# Maturing a Minibinder Against RimM, One Round at a Time

The target is the ribosome maturation factor RimM from Tissierellia bacterium, a protein that helps assemble the small ribosomal subunit. The binder is a 74-residue minibinder.

Target, RimM: MILVGKTTKTVGLKGEIKLFILEPDLLEIGGVYCLGNKSHSIEKLRFVKNAAIIKFSGIDTIEEAQKHLQKELTRKKEDVELEEDEFFYSDLLGVKVFDEQGKALGEIVDILQPSSQNIYVIRGETEFLLPGVKEFILSIDMEKRQMIVSLIEGLK

Starting binder: RRKRDFRIRIRKGMFDSIRIVFIFFLEKPKNLRRALRYLKYFYRKGIITERQYRELLRVYEKARERRPKNLRRF

The predicted pose of the binder on its target:
């Protein structure tokens, strides 16, 4: 399940819910999402600043909507198409990391997201931080689960 | 454990990423020499501009002069 946002408060009397958005391009009318243990589709969707106002299927009153506040809105990973430069966080954990000469550097143990940047934590004999950008990450082979990196002189 | 996944995109963004790692180094006094080596490496390779180099060098100098011996284990 991929996290799309978090519900915050009710809007109006007809079951609309305000969502703090984490993944705006994953919100779509007719899409199927999980709130708690139940699936709902989006019937109506409008964006306001950094939030969305959503009417979910089966949630038709303010009283019903109140049961679904402060909850994570999720979507199945199978319903998400990845671009060629995109990966799921969970799939990157444990990927083996090598330099351009084939020297093993360790494996990915975490990815930090300070200020919307991706900083890879690589653990081998020592642990180091790698900027998650194309200038450092030359290739990722998900079949072999291998990542080739460069520009690591002085990072270790 | 966390059951929520999210997407990671790999794209260009060199300076902002370098600055963040550099700042992480500067939070620990033991990393001051490594931070400077890191900064000079990227400048020497032409990966950051002279303006960017001077910006981060000023941050380094202030961190060194402040000299707080405030190591905290996390």
């Amino acid at each position: 399940m991929i996290l799309v946002g978090k519900t915050t408060k009710t809007v109006g009397l007809k079951g609309e819910i305000k969502l703090f958005i984490l993944e705006p391009d994953l919100l779509e009318i007719g899409g199927v999402y999980c709130l708690g243990n139940k699936s709902h589709s989006i019937e109506k969707l409008r964006f306001v600043k950094n939030a969305a106002i959503i009417k979910f299927s089966g949630i038709d009153t303010i009283e019903e909507a109140q049961k679904h506040l402060q909850k994570e809105l999720t979507r199945k990973k199978e319903d998400v198409e990845l671009e060629e430069d995109e990966f799921f966080y969970s799939d990157l954990l444990g990927v083996k990391v090598f330099d351009e000469q084939g020297k093993a550097l360790g494996e990915i143990v975490d990815i930090l997201q300070p200020s919307s940047q991706n900083i890879y934590v690589i653990r081998g004999e020592t642990e180091f931080l790698l900027p998650g950008v194309k200038e450092f990450i030359l290739s990722i082979d998900m079949e072999k689960r291998q990542m080739i990196v460069s520009l690591i002189e002085g990072l270790k | 454990r966390r059951k929520r996944d999210f997407r990671i995109r790999i794209r260009k963004g060199m300076f902002d990423s370098i600055r963040i790692v550099f700042i992480f180094f500067l939070e620990k006094p033991k990393n001051l020499r490594r931070a400077l080596r890191y900064l000079k490496y990227f400048y020497r390779k032409g990966i950051i501009t002279e303006r960017q180099y001077r910006e981060l060098l000023r941050v380094y100098e202030k961190a060194r002069e402040r000299r707080p011996k405030n190591l905290r284990r996390f």

Every structure and every effect on binding described here was computed, and none was measured in a laboratory.

## The site

The binder lays an extended segment, residues 4 to 11, beside a target strand. Backbone hydrogen bonds tie binder Asp5, Phe6, Ile8, Ile10 and Arg11 to target Met1, Leu3, Tyr89, Phe87, Asp85 and Lys134. Around this seam the target is acidic, with Glu23, Asp25, Glu72, Asp85 and Glu86, though Lys77 adds a positive charge.

The binder's first helix crosses a mostly nonpolar surface that includes target Pro114, Ile119, Leu129, Pro131 and Phe136. Its second helix lies near target Leu151 to Leu155. In each round, mutations are made in the best design so far, and the result is compared with that design.

## Round 1: p.Met14Ala

If we introduce p.Met14Ala, what we will see is steady binding, according to the prediction. Met14 sits in the first helix, where its long, flexible side chain rests against target Glu135 and Phe136. Alanine is much shorter and keeps only a faint contact with target Val133. Elsewhere, binder Tyr38 picks up target Gly154, which may help offset the loss. The starting binder remains the best design so far.

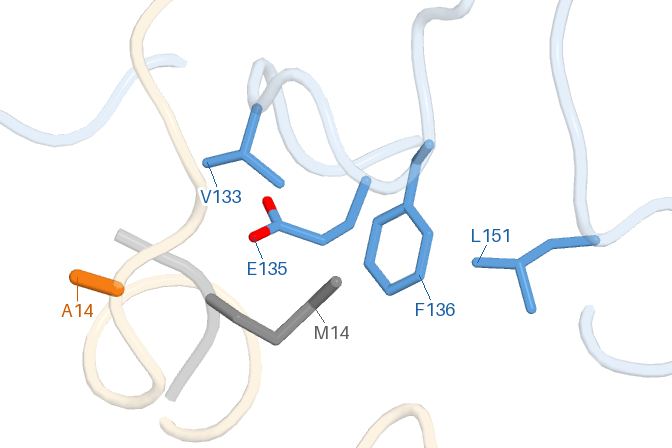
Close-up of p.Met14Ala, with the old side chain in gray, the new one in orange, and target Val133, Glu135, Phe136 and Leu151 in blue. Throughout, dashed lines are the polar contacts of just the one model drawn; the description keeps to bonds found in a majority of the models.

## Round 2: p.Arg7Asn/p.Phe24Tyr

It is through p.Arg7Asn/p.Phe24Tyr that the binder is modified, and its predicted affinity for the target falls. Arg7, on the binder's strand, forms salt bridges with target Glu23, Asp25 and Glu86 while its carbon chain lies along Leu26, Leu82 and Phe88. Phe24, in the first helix, covers target Pro114 and Leu129. The model places neither new side chain reliably. Asparagine has no charge to offer the three acids, a likely part of the loss, but the two mutations are not separated. Neither is kept.

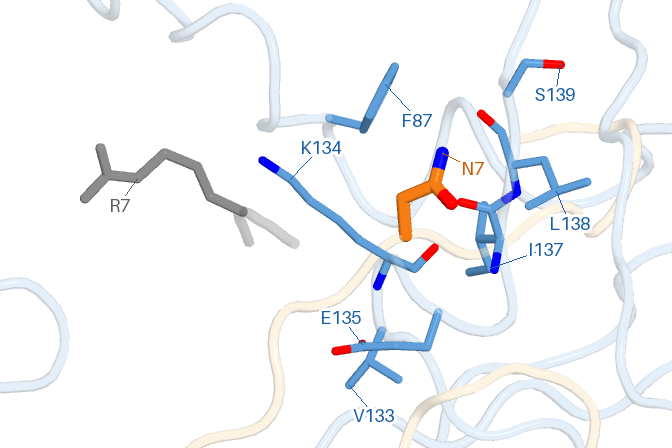
Close-up of p.Arg7Asn, the variant laid onto the earlier design's pose, with target Phe87, Val133, Lys134, Glu135, Ile137, Leu138 and Ser139.

## Round 3: p.Ile10Asp/p.Arg11Leu

Affinity class for p.Ile10Asp/p.Arg11Leu: compromised, by prediction. Ile10 lies at the end of the extended segment, its backbone bonded to target Asp85 and its side chain among Phe87, Val133, Lys134, Ile137 and Ile140. Next to it, Arg11 pairs through its backbone with target Lys134. No dependable contacts can be read for either replacement. A charged aspartate probably suits that largely nonpolar pocket poorly, though the share owed to p.Arg11Leu is unknown. The best design so far is unchanged.

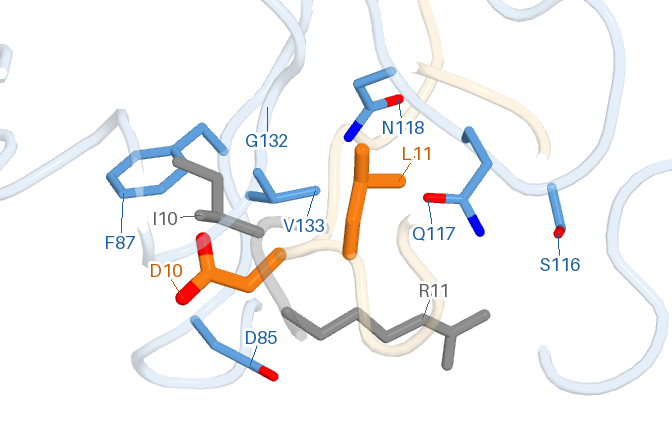
Close-up of p.Ile10Asp/p.Arg11Leu, with target Asp85, Phe87, Ser116, Gln117, Asn118, Gly132 and Val133.

## Round 4: p.Lys12Asn/p.Arg37Asn

p.Lys12Asn/p.Arg37Asn in the binder is expected to leave affinity for the target intact. Lys12, in the loop before the first helix, only grazes target Val133 and Glu135. Asn12 is equally marginal, brushing those two and Lys134. Arg37, in the second helix, has a slight contact with target Gly154, and Asn37 has none that lasts. Both positions had little to lose, which fits the flat result. The starting binder still leads.

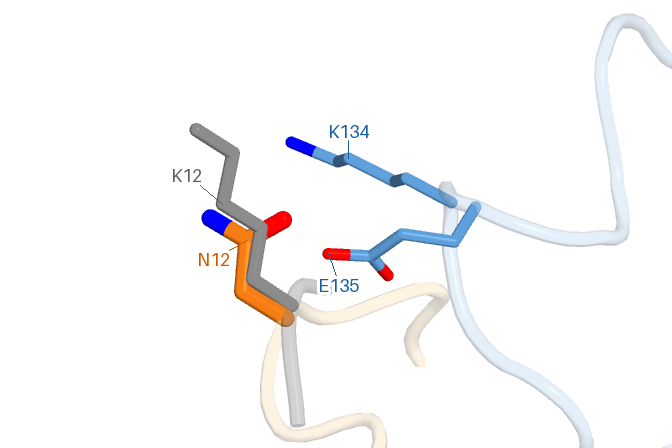
Close-up of p.Lys12Asn, with target Lys134 and Glu135.

## Round 5: p.Ile10Val

Applied to this binder, p.Ile10Val is predicted to be neutral for binding the target. Here position 10 changes alone. Valine keeps the backbone pairing with target Asp85 and still meets Phe87, Lys134 and Ile137, while the contacts with Val133 and Ile140 go. Binder Tyr38 also gains a side-chain hydrogen bond to the backbone of target Leu129. Valine is smaller than isoleucine but just as nonpolar, which may be why the pocket tolerates it. The design to beat keeps Ile10.

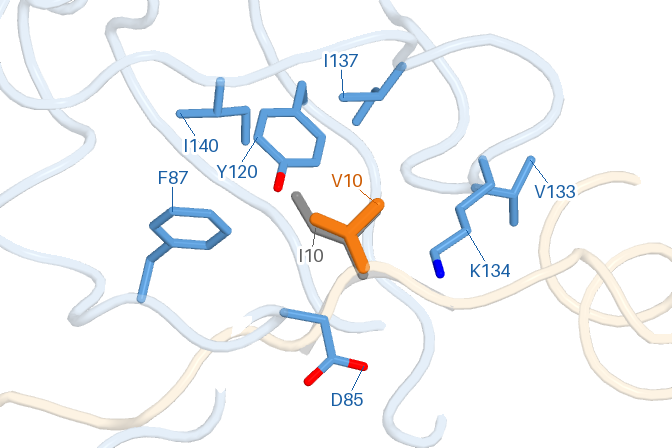
Close-up of p.Ile10Val, with target Asp85, Phe87, Tyr120, Val133, Lys134, Ile137 and Ile140.

## Round 6: p.Asp16Glu/p.Ile20Ala

If we introduce p.Asp16Glu/p.Ile20Ala, what we will see is tighter binding, as modelled. Both positions are in the first helix. Residue 16 skims target Gln117 before and after, its negative charge retained. Ile20 covers target Pro114, Gln117 and Ile119, whereas Ala20 reaches only Gln117. Nearby, binder Ser17 trades its hydrogen bond to Gln117 for contact with Val133, Phe24 leaves Pro114, and Tyr41 gains Gly154. On balance these contacts do not explain the gain, nor do they show which mutation matters. Both are carried forward in a new best design.

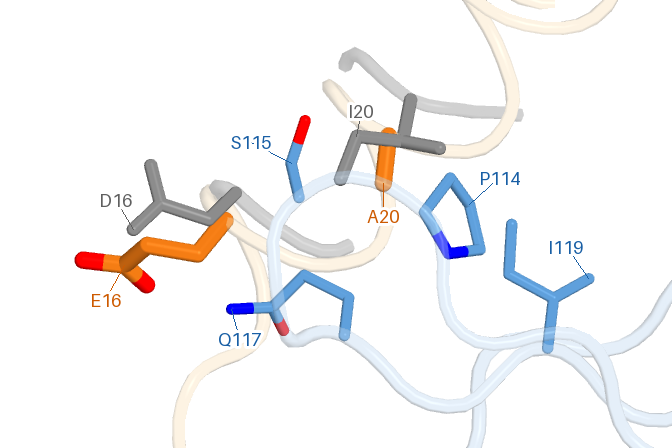
Close-up of p.Asp16Glu/p.Ile20Ala, with target Pro114, Ser115, Gln117 and Ile119.

## Round 7: p.Phe42Tyr

It is through p.Phe42Tyr that the binder is modified, and its affinity for the target holds steady in the prediction. Phe42, in the second helix, rests on target Phe136 and Leu155. Tyr42 keeps both, adds Gly154, and forms a side-chain hydrogen bond to the backbone of Leu151. The aromatic ring is preserved, so the site probably sees much the same surface, and the extra bond brings no visible benefit. Phe42 stays.

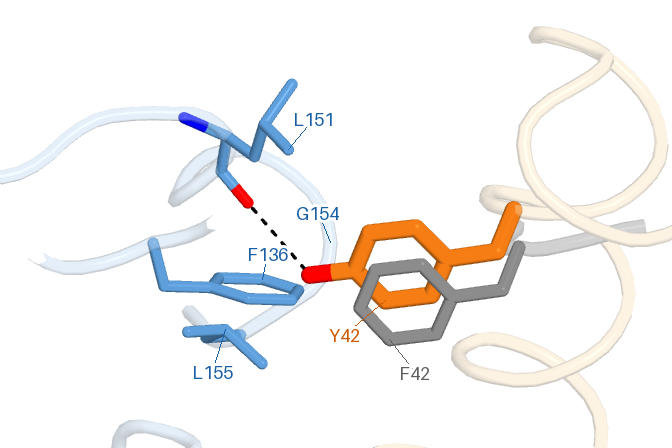
Close-up of p.Phe42Tyr, with target Phe136, Leu151, Gly154 and Leu155.

## Round 8: p.Ile10Met/p.Tyr41Gln

Affinity class for p.Ile10Met/p.Tyr41Gln: compromised, by prediction. Met10 retains the backbone pairing with target Asp85 and touches Asp85, Lys134 and Ile137, but gives up Phe87, Val133 and Ile140. In the second helix, Tyr41 had a hydrogen bond to target Glu153 and lay against Glu153 and Gly154; Gln41 makes only passing contact with Ile152 and Glu153. Binder Arg9 also loses its salt bridge with Asp85. Swapping an aromatic ring for a smaller polar group may contribute, but the pair cannot be untangled. Both mutations are dropped.

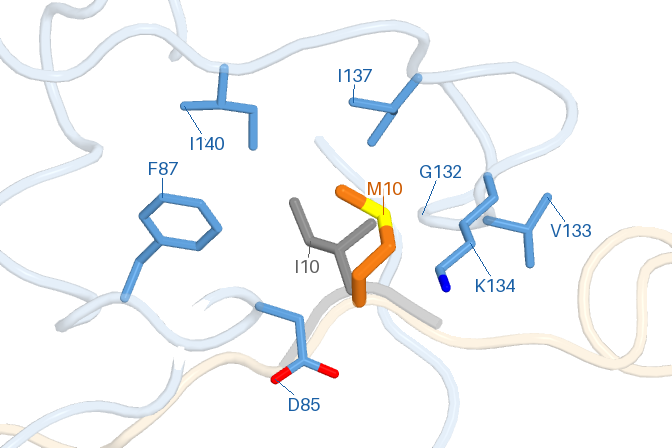
Close-up of p.Ile10Met, with target Asp85, Phe87, Gly132, Val133, Lys134, Ile137 and Ile140.

## Round 9: p.Val21Thr/p.Phe25Tyr

p.Val21Thr/p.Phe25Tyr in the binder is expected to raise affinity for the target. Both lie in the first helix. Val21 touches target Ile119 and Pro131; Thr21 holds Ile119 and exchanges Pro131 for Leu129. Phe25 has only a glancing contact with Leu129, while Tyr25 settles against it and adds a side-chain hydrogen bond to its backbone. Tyrosine's added polar group offers a plausible reason, though the two mutations were not tested apart. Together they join the best design so far.

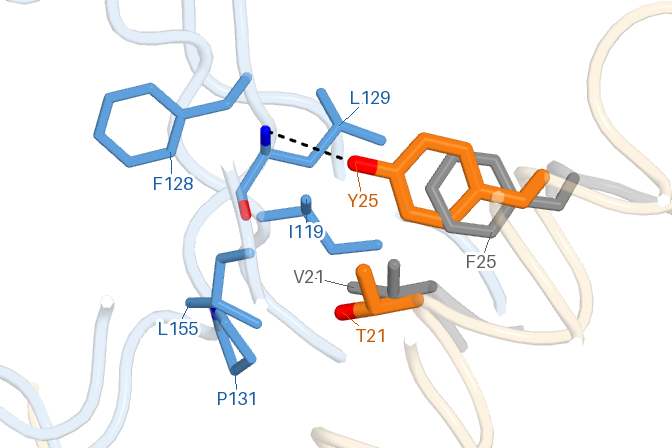
Close-up of p.Val21Thr/p.Phe25Tyr, with target Ile119, Phe128, Leu129, Pro131 and Leu155.

## Round 10: p.Phe42Tyr

Applied to this binder, p.Phe42Tyr is predicted to be neutral for binding the target. This is the mutation of Round 7, now in the improved background. Tyr42 again keeps target Phe136 and Leu155 and again bonds to the backbone of Leu151. Binder Asp5 gains a backbone pairing with target Leu3, and Thr21 gains Pro131. As before, the similar aromatic surface fits an unchanged prediction. Phe42 is retained.

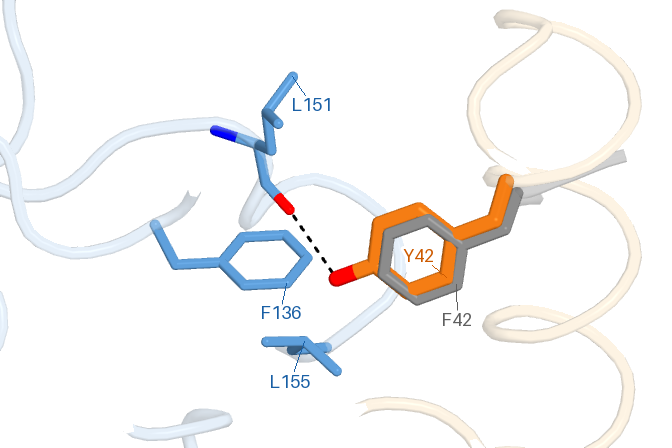
Close-up of p.Phe42Tyr in the later background, with target Phe136, Leu151 and Leu155.

## Round 11: p.Ile8Ser/p.Phe42Trp

If we introduce p.Ile8Ser/p.Phe42Trp, what we will see is much looser binding, as predicted. Ile8, on the binder's strand, fills a space lined by target Tyr89, Leu92, Ile111 and Asn118. Ser8 keeps the backbone pairing with Phe87 and finds a hydrogen bond to Tyr120, but those side-chain contacts vanish. Trp42 keeps Leu155 and loses Phe136. A small polar serine probably leaves the nonpolar space poorly filled, although the larger Trp42 may also be at fault. The previous best stands.

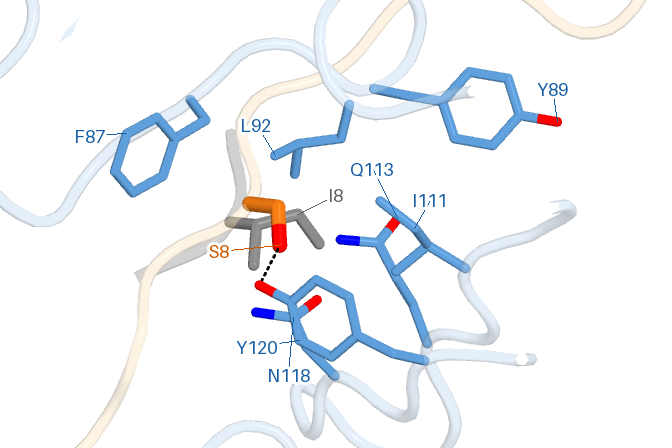
Close-up of p.Ile8Ser, with target Phe87, Tyr89, Leu92, Ile111, Gln113, Asn118 and Tyr120.

## Round 12: p.Arg1Tyr/p.Ile18Val

It is through p.Arg1Tyr/p.Ile18Val that the binder is modified, and its predicted affinity for the target falls. Residue 1, at the loose front end, has no lasting target contact as arginine or as tyrosine. Ile18, in the first helix, rests on target Phe136, and the shorter Val18 scarcely reaches it. That lost nonpolar contact is the likelier cause, but p.Arg1Tyr cannot be excluded. Neither mutation goes forward.

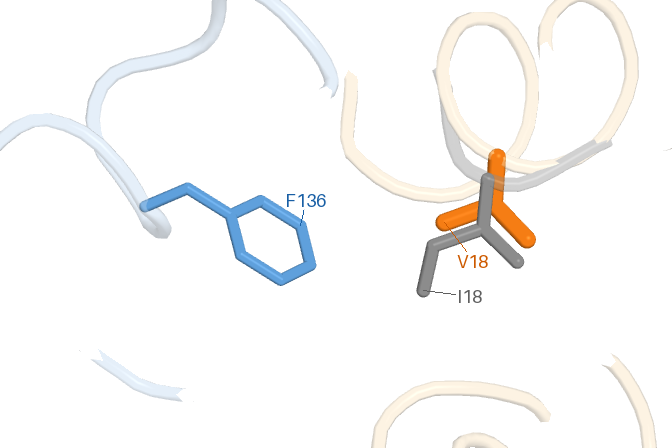
Close-up of p.Ile18Val, with target Phe136.

## Round 13: p.Asp5Ser/p.Tyr38Phe

Affinity class for p.Asp5Ser/p.Tyr38Phe: compromised, by prediction. Asp5, in the loop before the strand, has a salt bridge with target Lys77, hydrogen bonds around Tyr89 and Ser90, and a backbone pairing with Met1. Ser5 retains none of these, making only a backbone hydrogen bond to Gln113. Binder Arg4 shifts as well, leaving Glu72 for Tyr89. In the second helix, Phe38 keeps target Leu155 and gains Pro131. Losing the negative charge opposite Lys77 is a reasonable suspect, not a proven one. The best design so far keeps Asp5 and Tyr38.

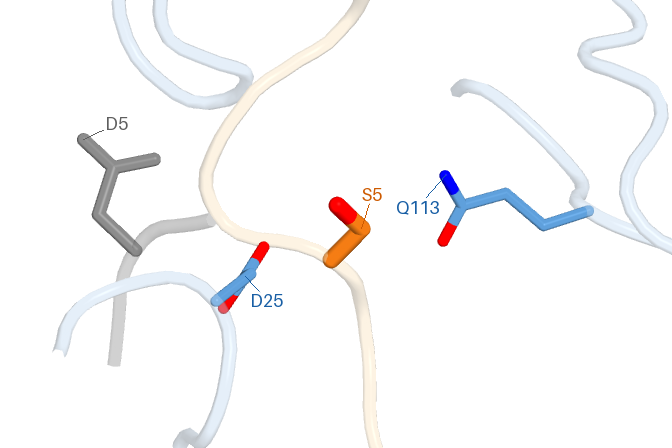
Close-up of p.Asp5Ser, the old binder laid onto the new pose, with target Asp25 and Gln113.

## Round 14: p.Arg11Phe/p.Ala20Ser

p.Arg11Phe/p.Ala20Ser in the binder is expected to lower affinity for the target, and by a wide margin. Arg11 pairs through its backbone with target Lys134, and Ala20 touches Gln117 from the first helix. Neither new residue has a placement firm enough to interpret. Since Arg11's known contact is through the backbone, it does not reveal why the side chain would matter, and the cause stays open. Both mutations are set aside.

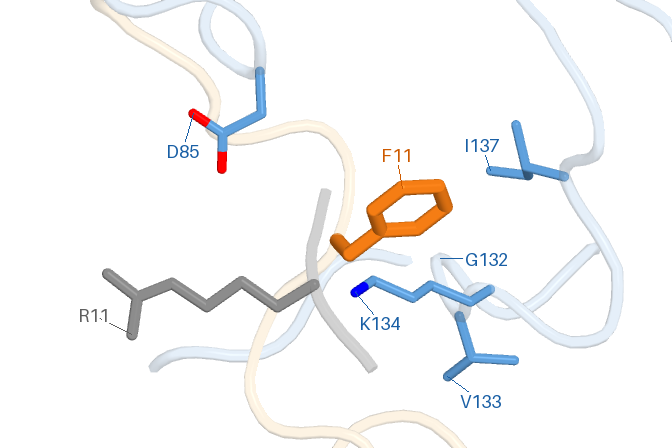
Close-up of p.Arg11Phe, with target Asp85, Gly132, Val133, Lys134 and Ile137.

## Round 15: p.Arg7Asp/p.Tyr38Gln

Applied to this binder, p.Arg7Asp/p.Tyr38Gln is predicted to be strongly detrimental to binding the target. Arg7 still bridges target Glu23, Asp25 and Glu86, and Tyr38 still covers Leu155. The model gives no trustworthy position for either replacement. Aspartate would bring a negative charge to three acids, so repulsion probably contributes, with p.Tyr38Gln as a possible accomplice. Arg7 and Tyr38 remain.

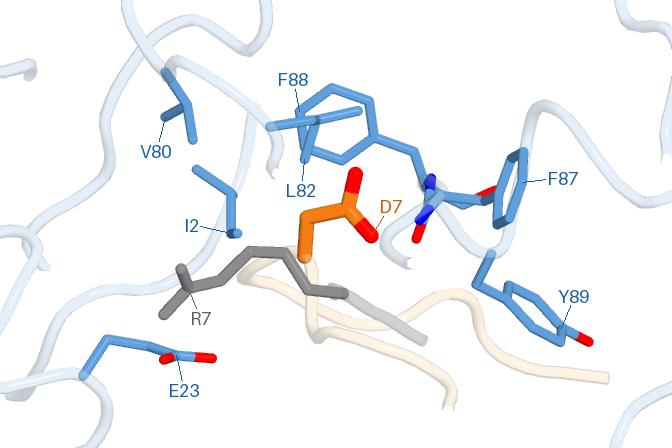
Close-up of p.Arg7Asp, the variant laid onto the earlier design's pose, with target Ile2, Glu23, Val80, Leu82, Phe87, Phe88 and Tyr89.

## Round 16: p.Asp5Glu/p.Arg37Tyr

If we introduce p.Asp5Glu/p.Arg37Tyr, what we will see is looser binding, as modelled. Glu5 keeps the salt bridge with target Lys77 and the hydrogen bonds around Tyr89 and Ser90, but the backbone pairing with Met1 disappears. Tyr37 gains a hydrogen bond to Glu153 and contact with Gly154. Binder Lys3 finds a salt bridge with Asp110, while Arg4, Ile8 and Arg9 each lose a contact. Glutamate's extra length may disturb the close fit here, but p.Arg37Tyr could share the blame. The best design so far is untouched.

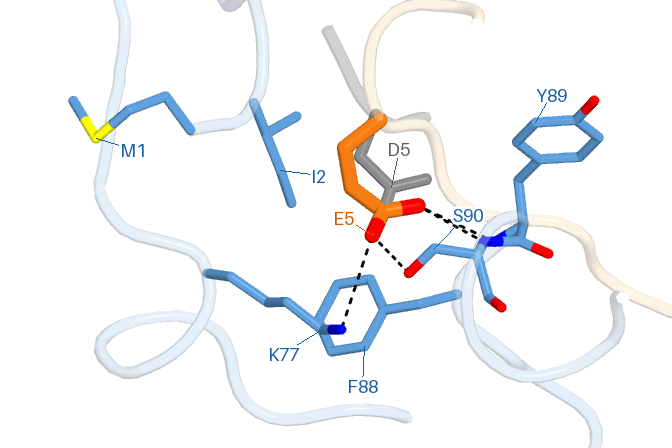
Close-up of p.Asp5Glu, with target Met1, Ile2, Lys77, Phe88, Tyr89 and Ser90.

## Round 17: p.Ser17Gly

It is through p.Ser17Gly that the binder is modified, and its predicted affinity for the target rises sharply. Ser17, in the first helix, leans on target Val133. Gly17, with no side chain, makes only slight contact with Gln117, Pro131 and Val133. Binder Met14 gains a backbone hydrogen bond to Glu135 and Phe24 gains Ile119, yet Arg9 loses its salt bridge with Asp85 and its backbone hydrogen bond to Asn118. This mixed exchange does not account for so large a gain. The mutation acts alone, so the credit is its own, and Gly17 enters the new best design.

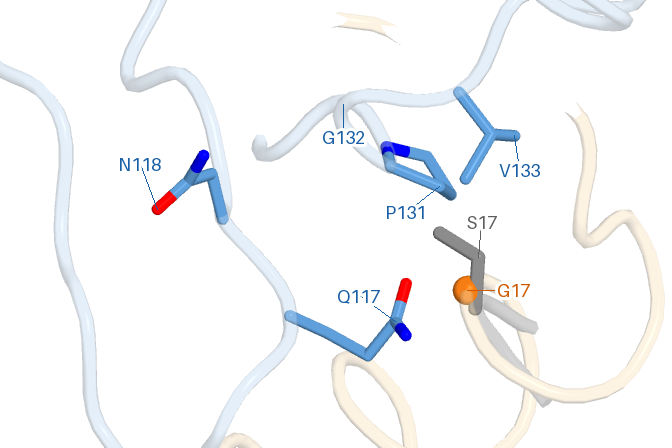
Close-up of p.Ser17Gly, with target Gln117, Asn118, Pro131, Gly132 and Val133.

## Round 18: p.Ile8Val/p.Pro29Tyr

Affinity class for p.Ile8Val/p.Pro29Tyr: unaltered, by prediction. Val8 keeps the backbone pairing with target Phe87 and every side-chain contact of Ile8, and adds Tyr120. Pro29, in the second helix, has no steady contact, while Tyr29 reaches Leu129. Valine is nonpolar like isoleucine, which fits the even result. The design from Round 17 remains in front.

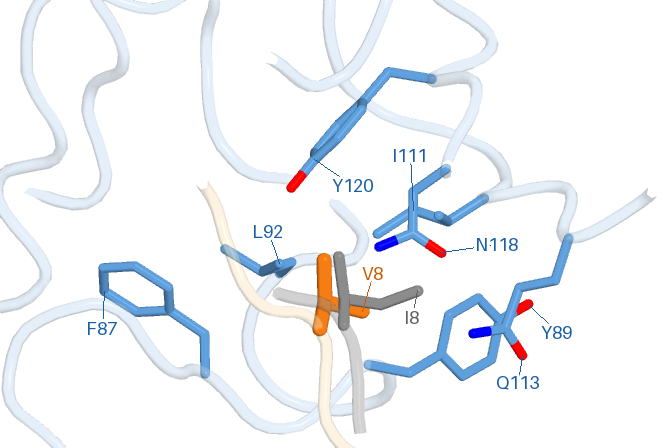
Close-up of p.Ile8Val, with target Phe87, Tyr89, Leu92, Ile111, Gln113, Asn118 and Tyr120.

## The best design overall

The best design is the one from Round 17. It carries p.Asp16Glu/p.Ser17Gly/p.Ile20Ala/p.Val21Thr/p.Phe25Tyr, and its predicted binding is far better than the starting binder's.

Best binder: RRKRDFRIRIRKGMFEGIRATFIFYLEKPKNLRRALRYLKYFYRKGIITERQYRELLRVYEKARERRPKNLRRF

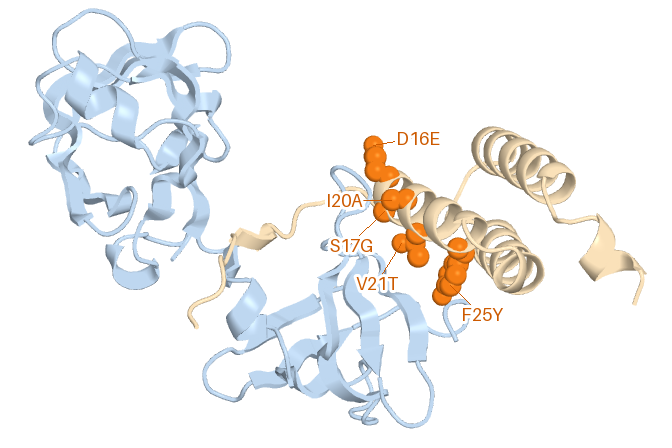
The whole final complex, with the target in pale blue, the binder in pale orange, and the side chains that differ from the start as orange spheres.

## What this target wants from a binder

The predictions favor keeping the binder's extended segment paired with the target strand and matching its side chains to their surroundings. At position 7, they favor a long, positive arginine facing target Glu23, Asp25 and Glu86. Asparagine and aspartate both arrive with losses, though each came with a partner. At position 5, aspartate beside target Lys77 looks best. Serine lacks the charge and glutamate keeps it, yet both paired trials fall.

Positions 8 and 10 call for compact, nonpolar side chains. Valine holds steady at both, alone at position 10 and with a partner at position 8. Serine at 8, and aspartate or methionine at 10, appear only in weaker designs, again with partners. Arg11 is best left alone, although its contacts do not say why.

On the first helix, the predictions favor Ile18 against target Phe136 and a glycine at position 17, the one clear gain from a single mutation. Ala20 with Glu16, and Thr21 with Tyr25, are supported as pairs only. Met14 can shrink to alanine without a predicted cost.

On the second helix, an aromatic residue at position 42 suits target Phe136 and Leu155. Phenylalanine and tyrosine are equivalent, while tryptophan is in doubt. Tyr38 and Tyr41 are sensible to keep, but their own contributions are unproven.

What to avoid, then, is negative charge near the target's acids, polar or charged groups in its nonpolar pockets, and the assumption that more contacts mean tighter binding. Several added contacts here bring no predicted gain, and the largest improvement comes from removing a side chain.